# Mutating a nanobody against a DUF1798 family protein

The target is a DUF1798 family protein from Bacillaceae, or possibly one domain of it. Its site is mostly helical and mixes hydrophobic and charged side chains.

Target sequence: MTEDEQKKLHLQTNKLKELNNEAYGYFKLYSEGEKAADFIETVKPFADQVKEELDEWKPLALEWIKWKKPPYLHPEQIDQMAENFEILSVTCFQKDTKRKKLTERYKSIEYTLSLILQP

Starting nanobody: DVQLVESGGGLVQPGGSLRLSCAASESILDIWYLAWYRQGPGEQRELVAVIFRFGIIFYADSVKGRFTISRDNAKNMVYLLMSNLRPEDTAVYYCNRDEDDPWGQGTQVTVSS

All structures and effects on binding here are computed rather than measured, with each verdict reflecting how a model judges the interface. Numbering is sequential along each chain, and residues belong to the nanobody unless marked as the target's.

Initially, Trp32 and Tyr33 in CDR1 meet the helix bearing target Lys44, Ala47, Asp48 and Lys51. CDR2, including Val50 through Phe58, covers target Phe39, Glu86, Ile87 and Val90. This nanobody is the first working design, and each mutant is built on the working design of the moment.

## Valine in place of Trp32, lysine in place of Phe54, asparagine in place of Ile56

What is their effect on binding?

Prediction: Strongly negative. Trp32 lies against target Ala47, Lys51 and Glu86 and hydrogen-bonds to target Asp48; valine reaches only the lysine. Lys54 gains a salt bridge to target Glu83, and Asn56 and Tyr33 gain hydrogen bonds, but these apparently cannot replace the lost nonpolar surface.

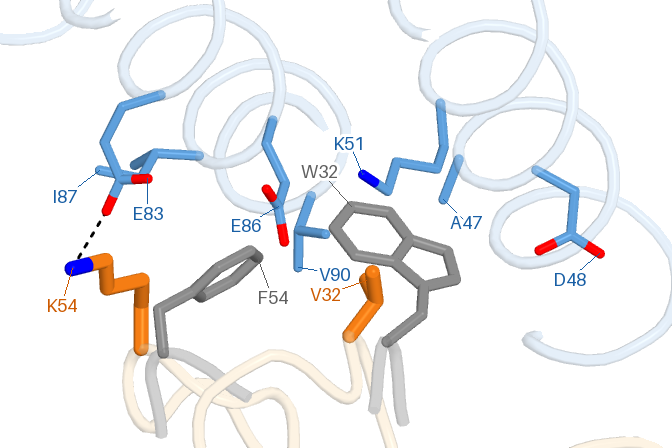
The Val32 and Lys54 mutations appear with old side chains gray, new ones orange, and target residues, including Lys51, Glu83 and Glu86, blue. In every panel, a dashed line is a polar contact in that particular model; the description keeps to bonds found in a majority of the models.

## Asparagine in place of Arg53, valine in place of Ile56, leucine in place of Ile57

How does this mutant's affinity compare with the working design's?

Prediction: It matches closely and is not adopted. Arg53's salt bridge to target Glu86 disappears, as does Trp32's hydrogen bond, suggesting neither is essential. Val56 still touches target Val90, and position 57 stays peripheral.

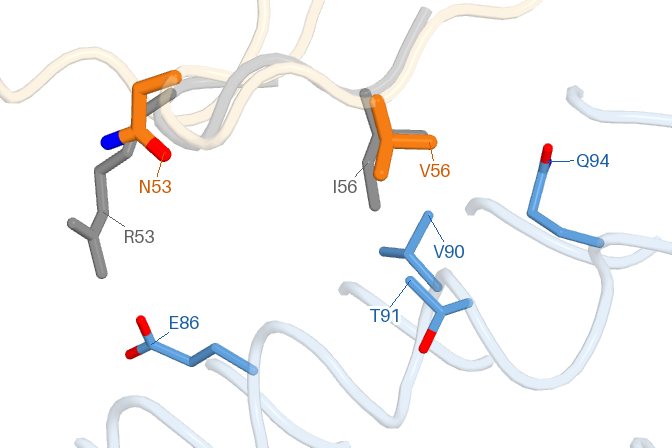
The Val56 and Asn53 mutations appear with target Glu86, Val90 and Gln94.

## Asparagine in place of Tyr33 and Arg53, aspartate in place of Glu99

Keep, cut, or indifferent?

Prediction: Cut; binding worsens sharply. No reliable pose emerges. Asn53 has already been tolerated, and Glu99 in CDR3 only grazes target Ile40, so suspicion falls on losing Tyr33's ring against target Phe39 and Lys44.

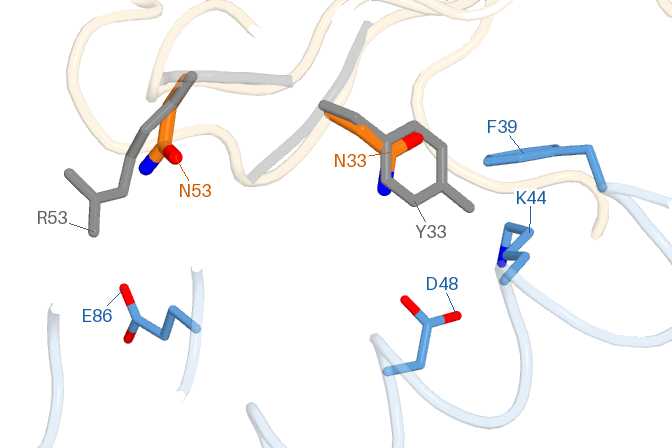
The Asn33 and Asn53 mutations appear with target Phe39, Lys44 and Glu86.

## Phenylalanine in place of Tyr33, valine in place of Phe54

What is the effect on binding?

Prediction: Negative. Phe33 preserves the contacts with target Phe39 and Lys44, while Val54 keeps target Ile87 but loses target Glu86. Either the missing hydroxyl or the smaller side chain at 54 could be responsible.

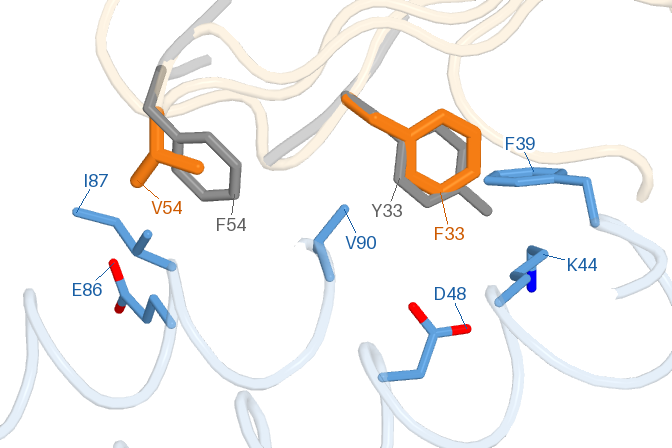
The Phe33 and Val54 mutations appear with target Phe39, Lys44 and Ile87.

## Threonine in place of Ile57, isoleucine in place of Phe58

How does this mutant compare in affinity?

Prediction: It is about level, so the working design stands. Ile58 retains target Phe39 but gives up target Val43 and Val90. Thr57's backbone hydrogen-bonds to target Gln94, which may compensate, or those lost contacts may matter little.

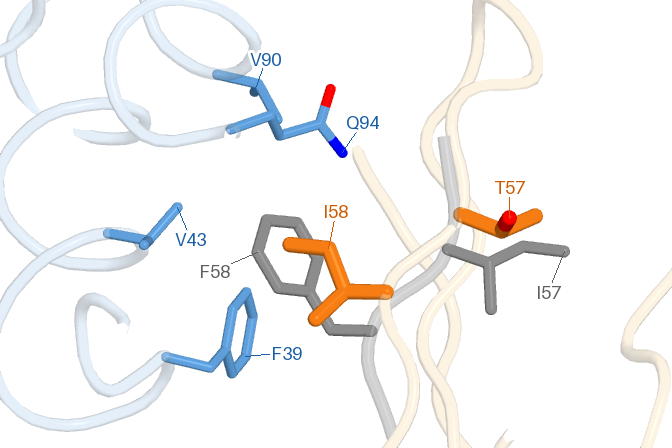
The Ile58 and Thr57 mutations appear with target Phe39, Val43 and Gln94.

## Tyrosine in place of Ile57, leucine in place of Phe58

What is the call on this pair?

Prediction: Cut; binding is far weaker. Tyr57 merely brushes target Gln94, as isoleucine does. Leu58 keeps target Phe39 and Val43 and trades target Val90 for that glutamine. These contacts do not explain so large a loss.

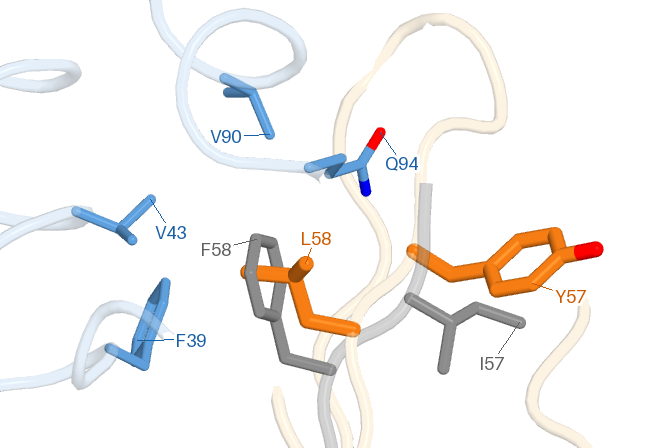
The Leu58 and Tyr57 mutations appear with target Phe39, Val90 and Gln94.

## Phenylalanine in place of Trp32, isoleucine in place of Phe58

What effect do these have on binding?

Prediction: Positive, and this becomes the working design. Phe32 still covers target Ala47, Lys51 and Glu86. It cannot hydrogen-bond to target Asp48, but Tyr33 now does. Ile58 again touches only target Phe39. Its earlier neutral showing hints that the smaller ring at 32 helps, although neither mutation is tested alone.

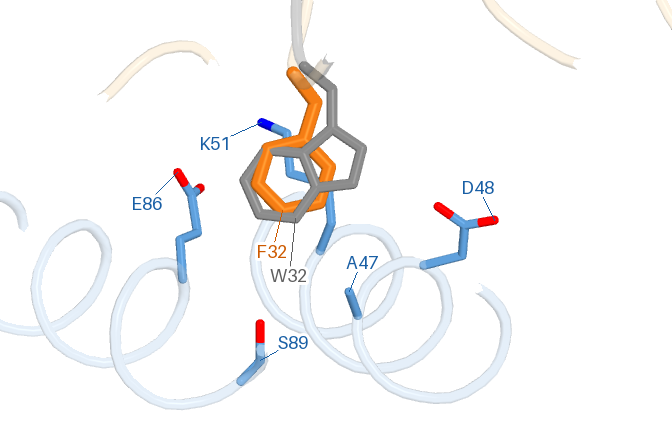
Phenylalanine in place of Trp32 appears with target Ala47, Asp48, Lys51 and Glu86.

## Serine in place of Tyr33, glutamate in place of Phe54

How does affinity compare with the working design's?

Prediction: It falls far short, with no dependable pose. Serine removes the ring lying against target Phe39, Lys44 and Asp48, while glutamate would bring negative charge toward target Glu86. Both are plausible liabilities.

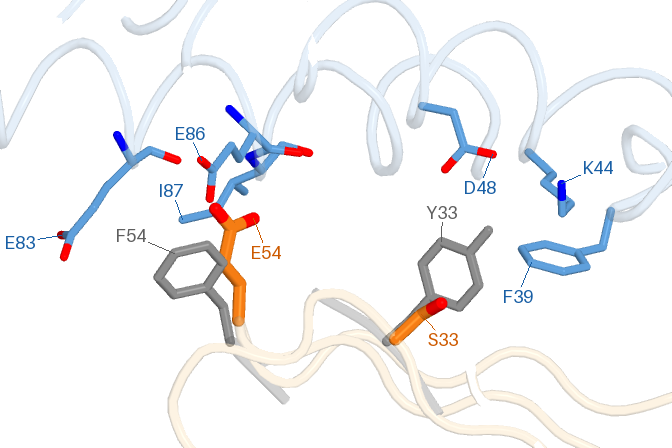
The Glu54 and Ser33 mutations are overlaid on the earlier pose, with target Phe39, Asp48 and Glu86.

## Leucine in place of Phe52, asparagine in place of Ile58, tryptophan in place of Asp98

Should these be kept or cut?

Prediction: Cut; binding drops steeply, and the pose is uncertain. In the working design, Phe52 and Ile58 both touch target Phe39, and Asp98 in CDR3 forms a salt bridge with target Lys44. Disturbing either the hydrophobic cluster or the charge pair could account for the drop.

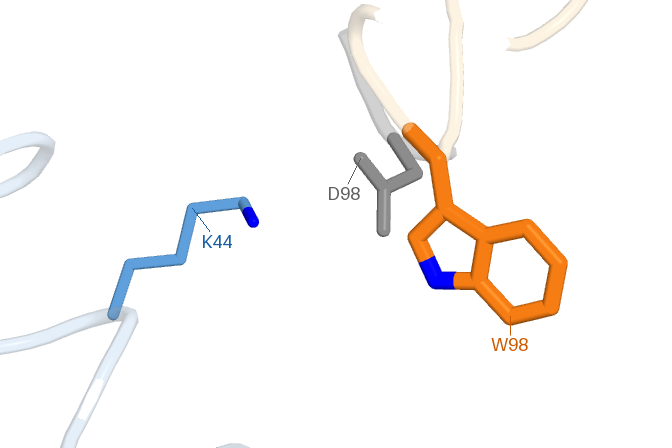
Tryptophan in place of Asp98 is overlaid on the earlier pose, with target Lys44.

## Tryptophan in place of Phe32, phenylalanine in place of Val50, leucine in place of Phe52

What is the effect on binding?

Prediction: Strongly negative, with no settled placement. Trp32 fits in the starting nanobody, so the likelier trouble lies around target Phe39, which Val50 and Phe52 both touch. Phe50 may crowd it, or leucine may cover it poorly.

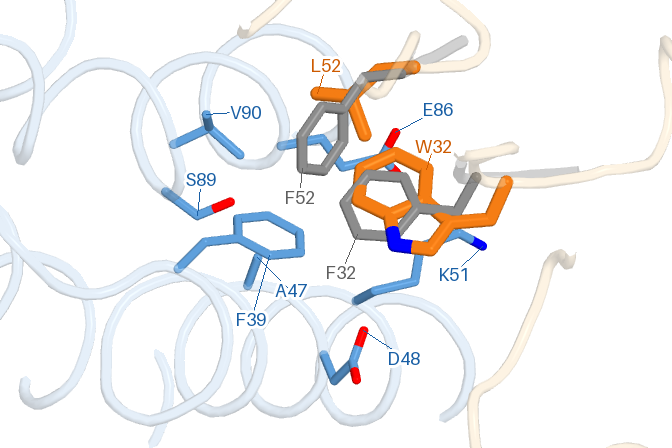
The Trp32 and Leu52 mutations appear with target Phe39, Lys51 and Val90.

## Isoleucine in place of Tyr33, valine in place of Ile56

How does this mutant's affinity measure up?

Prediction: It falls far short. Ile33 retains target Lys44 but loses target Phe39 and the hydrogen bond to target Asp48. Val56, tolerated earlier, keeps target Val90 and Thr91, so losing the tyrosine is the probable cause.

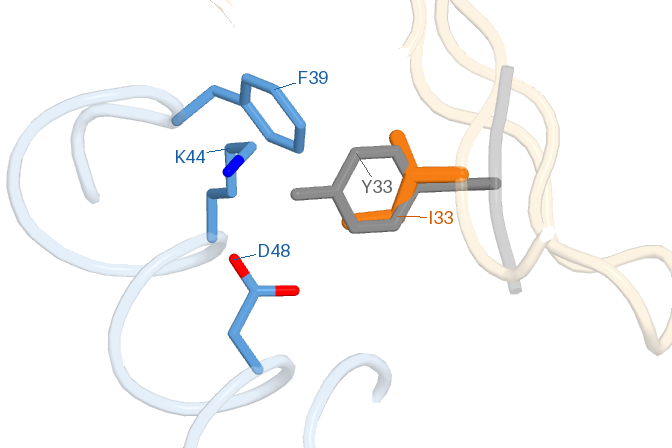
Isoleucine in place of Tyr33 appears with target Phe39, Lys44 and Asp48.

## Histidine in place of Phe32, aspartate in place of Tyr33

Keep, cut, or indifferent?

Prediction: Cut; binding worsens greatly, and no trustworthy pose remains. Histidine offers target Ala47 a more polar ring, and aspartate would replace a hydrogen bond to target Asp48 with a like charge. Either could unsettle CDR1.

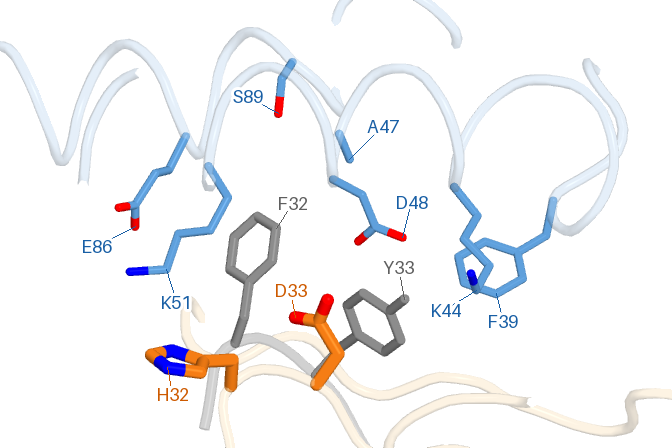
The Asp33 and His32 mutations are overlaid on the earlier pose, with target Ala47, Asp48 and Lys51.

## Aspartate in place of Phe32 and Phe54

What effect does this pair have on binding?

Prediction: Strongly negative. The nanobody shifts to another pose, where Asp32 has no stable partner and Asp54 hydrogen-bonds to target Asn21. Both original rings touch target Glu86, so lost packing and charge repulsion probably disfavor the old arrangement.

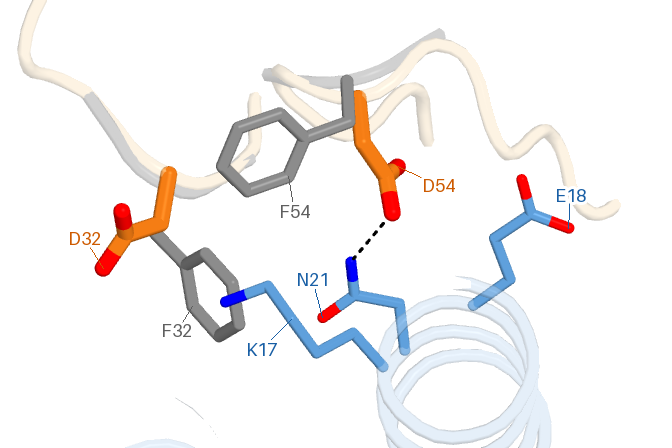
The Asp54 and Asp32 mutations appear with target Lys17, Glu18 and Asn21, the old binder overlaid on the new pose.

## Serine in place of Arg53, tyrosine in place of Ile58

How does this mutant compare in affinity?

Prediction: It closely matches the working design, which stays. Ser53 forfeits the salt bridge to target Glu86, while Tyr58 adds contacts with target Val43 and Val90. The changes may cancel, or each may be minor.

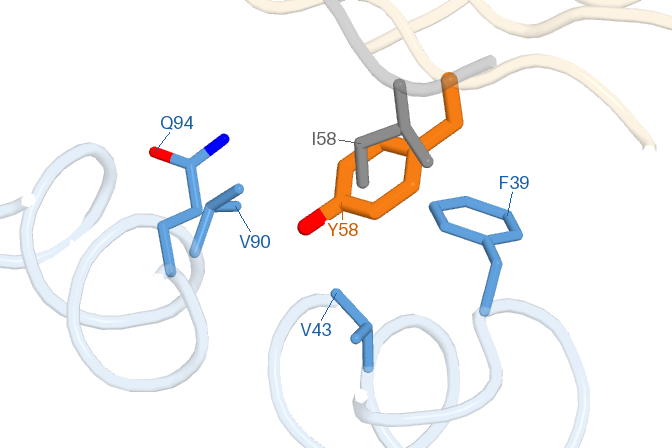
Tyrosine in place of Ile58 appears with target Phe39, Val43 and Val90.

## Phenylalanine in place of Glu99, asparagine in place of Asp100

What is the call on these CDR3 mutations?

Prediction: Keep; binding improves, and both enter the working design. Phe99 touches target Ile40, as glutamate does, and neither residue at 100 makes lasting contact. The unchanged partners leave the cause open: a ring may suit that isoleucine better, or shedding two negative charges may help near an acidic surface.

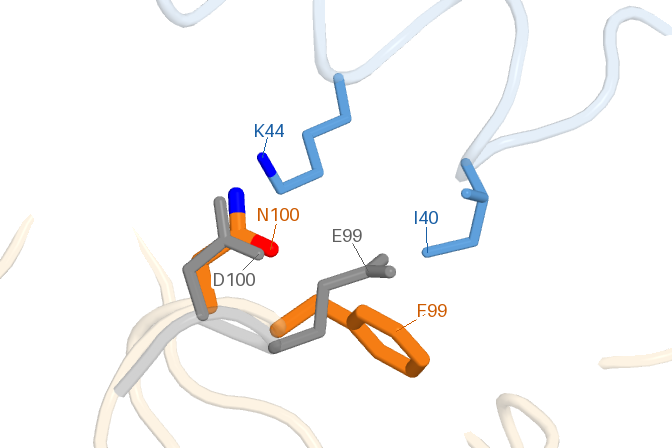
The Phe99 and Asn100 mutations appear with target Ile40 and Lys44.

## Isoleucine in place of Phe32, threonine in place of Val50

What is their effect on binding?

Prediction: Strongly negative. Ile32 loses target Ala47 and Glu86 and touches only target Lys51, echoing Val32. Thr50 brings a hydroxyl to the hydrophobic contact with target Phe39, and Arg53 now sits near the like charge of target Lys51. All three may contribute.

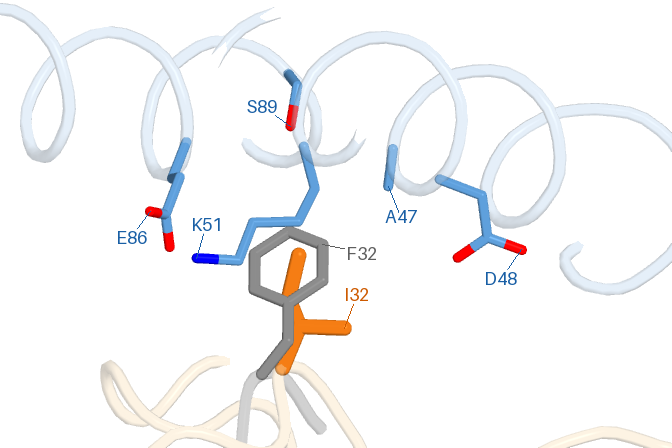
Isoleucine in place of Phe32 appears with target Ala47, Lys51 and Glu86.

## Leucine in place of Phe32, tryptophan in place of Tyr33

How does affinity compare with the working design's?

Prediction: It falls far short. Leu32 loses target Glu86. Trp33 preserves the hydrogen bond to target Asp48, but Asp98's salt bridge to target Lys44 disappears, perhaps displaced by the larger ring.

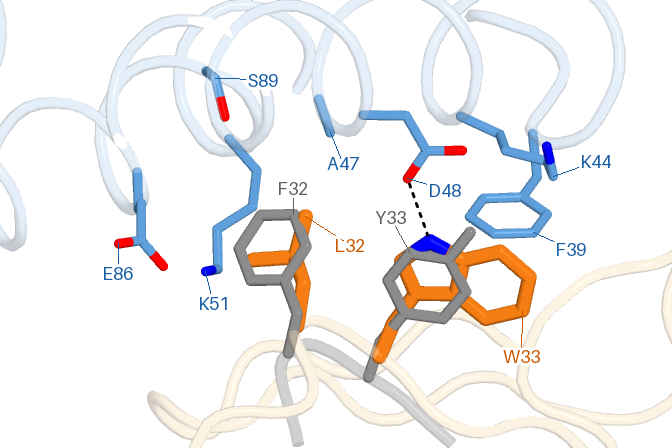
The Leu32 and Trp33 mutations appear with target Lys44, Asp48 and Glu86.

## Serine in place of Phe54, threonine in place of Ile56

Keep, cut, or indifferent?

Prediction: Cut; binding worsens. Ser54 keeps target Ile87 but loses target Glu86 and Val90, and Thr56 only skims target Val90 and Thr91. Asp98's salt bridge also goes. A new hydrogen bond from Tyr33 to target Lys44 apparently cannot offset these losses.

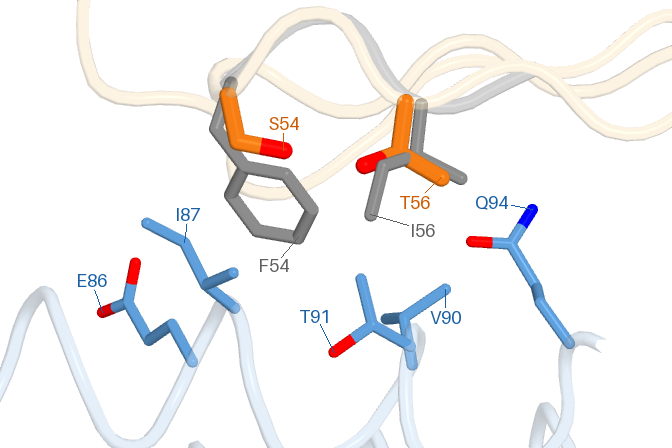
The Thr56 and Ser54 mutations appear with target Ile87, Val90 and Thr91.

## Tyrosine in place of Arg53, valine in place of Ile56, proline in place of Phe99

What is the effect on binding?

Prediction: Positive, and all three are carried forward. Tyr53 replaces the salt bridge to target Glu86 with both a hydrogen bond and packing. Val56 loosens its contact with target Val90 and Thr91, and position 99 moves from target Ile40 to target Lys44. The tyrosine's broader contact or proline's stiffening of CDR3 may help, but neither is isolated.

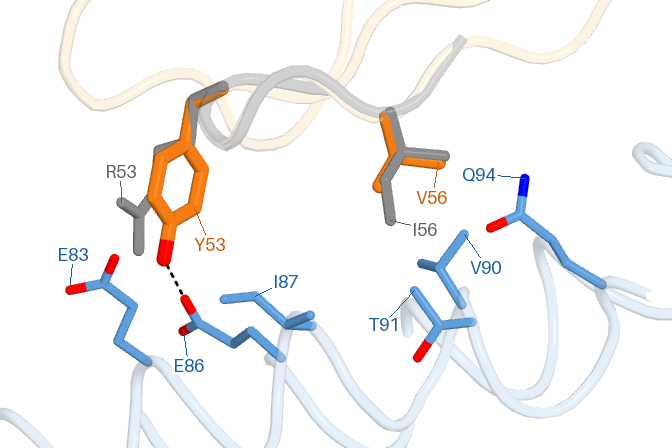
The Val56 and Tyr53 mutations appear with target Glu86, Val90 and Thr91.

## The resulting nanobody

This last working design is the best overall and is predicted to bind far better than the start. Its changed residues are Phe32, Tyr53, Val56, Ile58, Pro99 and Asn100, and its interface is modelled with confidence.

Final sequence: DVQLVESGGGLVQPGGSLRLSCAASESILDIFYLAWYRQGPGEQRELVAVIFYFGVIIYADSVKGRFTISRDNAKNMVYLLMSNLRPEDTAVYYCNRDPNDPWGQGTQVTVSS

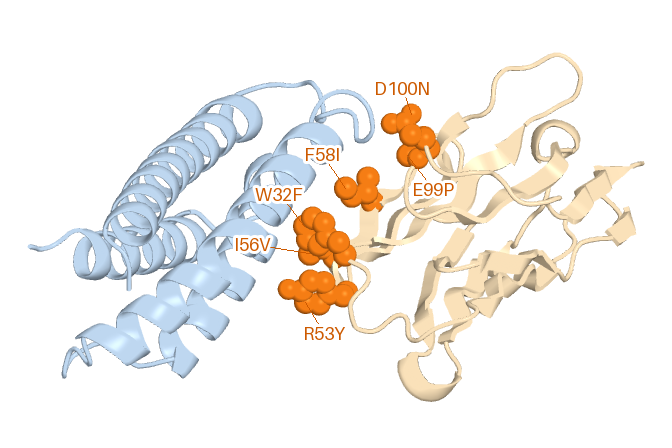
The final complex shows the target in pale blue and the nanobody in pale orange, with side chains changed from the start as orange spheres.

## What this target wants from a binder

The predictions favor an interface built on aromatic rings: phenylalanine at 32 across target Ala47, Lys51 and Glu86; tyrosine at 33 against target Phe39 and Lys44, with a hydrogen bond to target Asp48; and phenylalanine at 54 over target Glu86, Ile87 and Val90. Hydrophobic Leu47, Val50, Phe52 and Ile58 surround target Phe39, while Asp98 pairs with target Lys44.

Positions 53, 56, 58 and 99 allow more variety, and the favored combination has uncharged residues at 53, 99 and 100. Although the mutations come in groups, the predictions consistently disfavor mutants with small, aliphatic or acidic replacements at 32, 33 or 54, as well as those altering Val50 or Phe52. Extra polar contacts do not appear to make up for lost ring packing.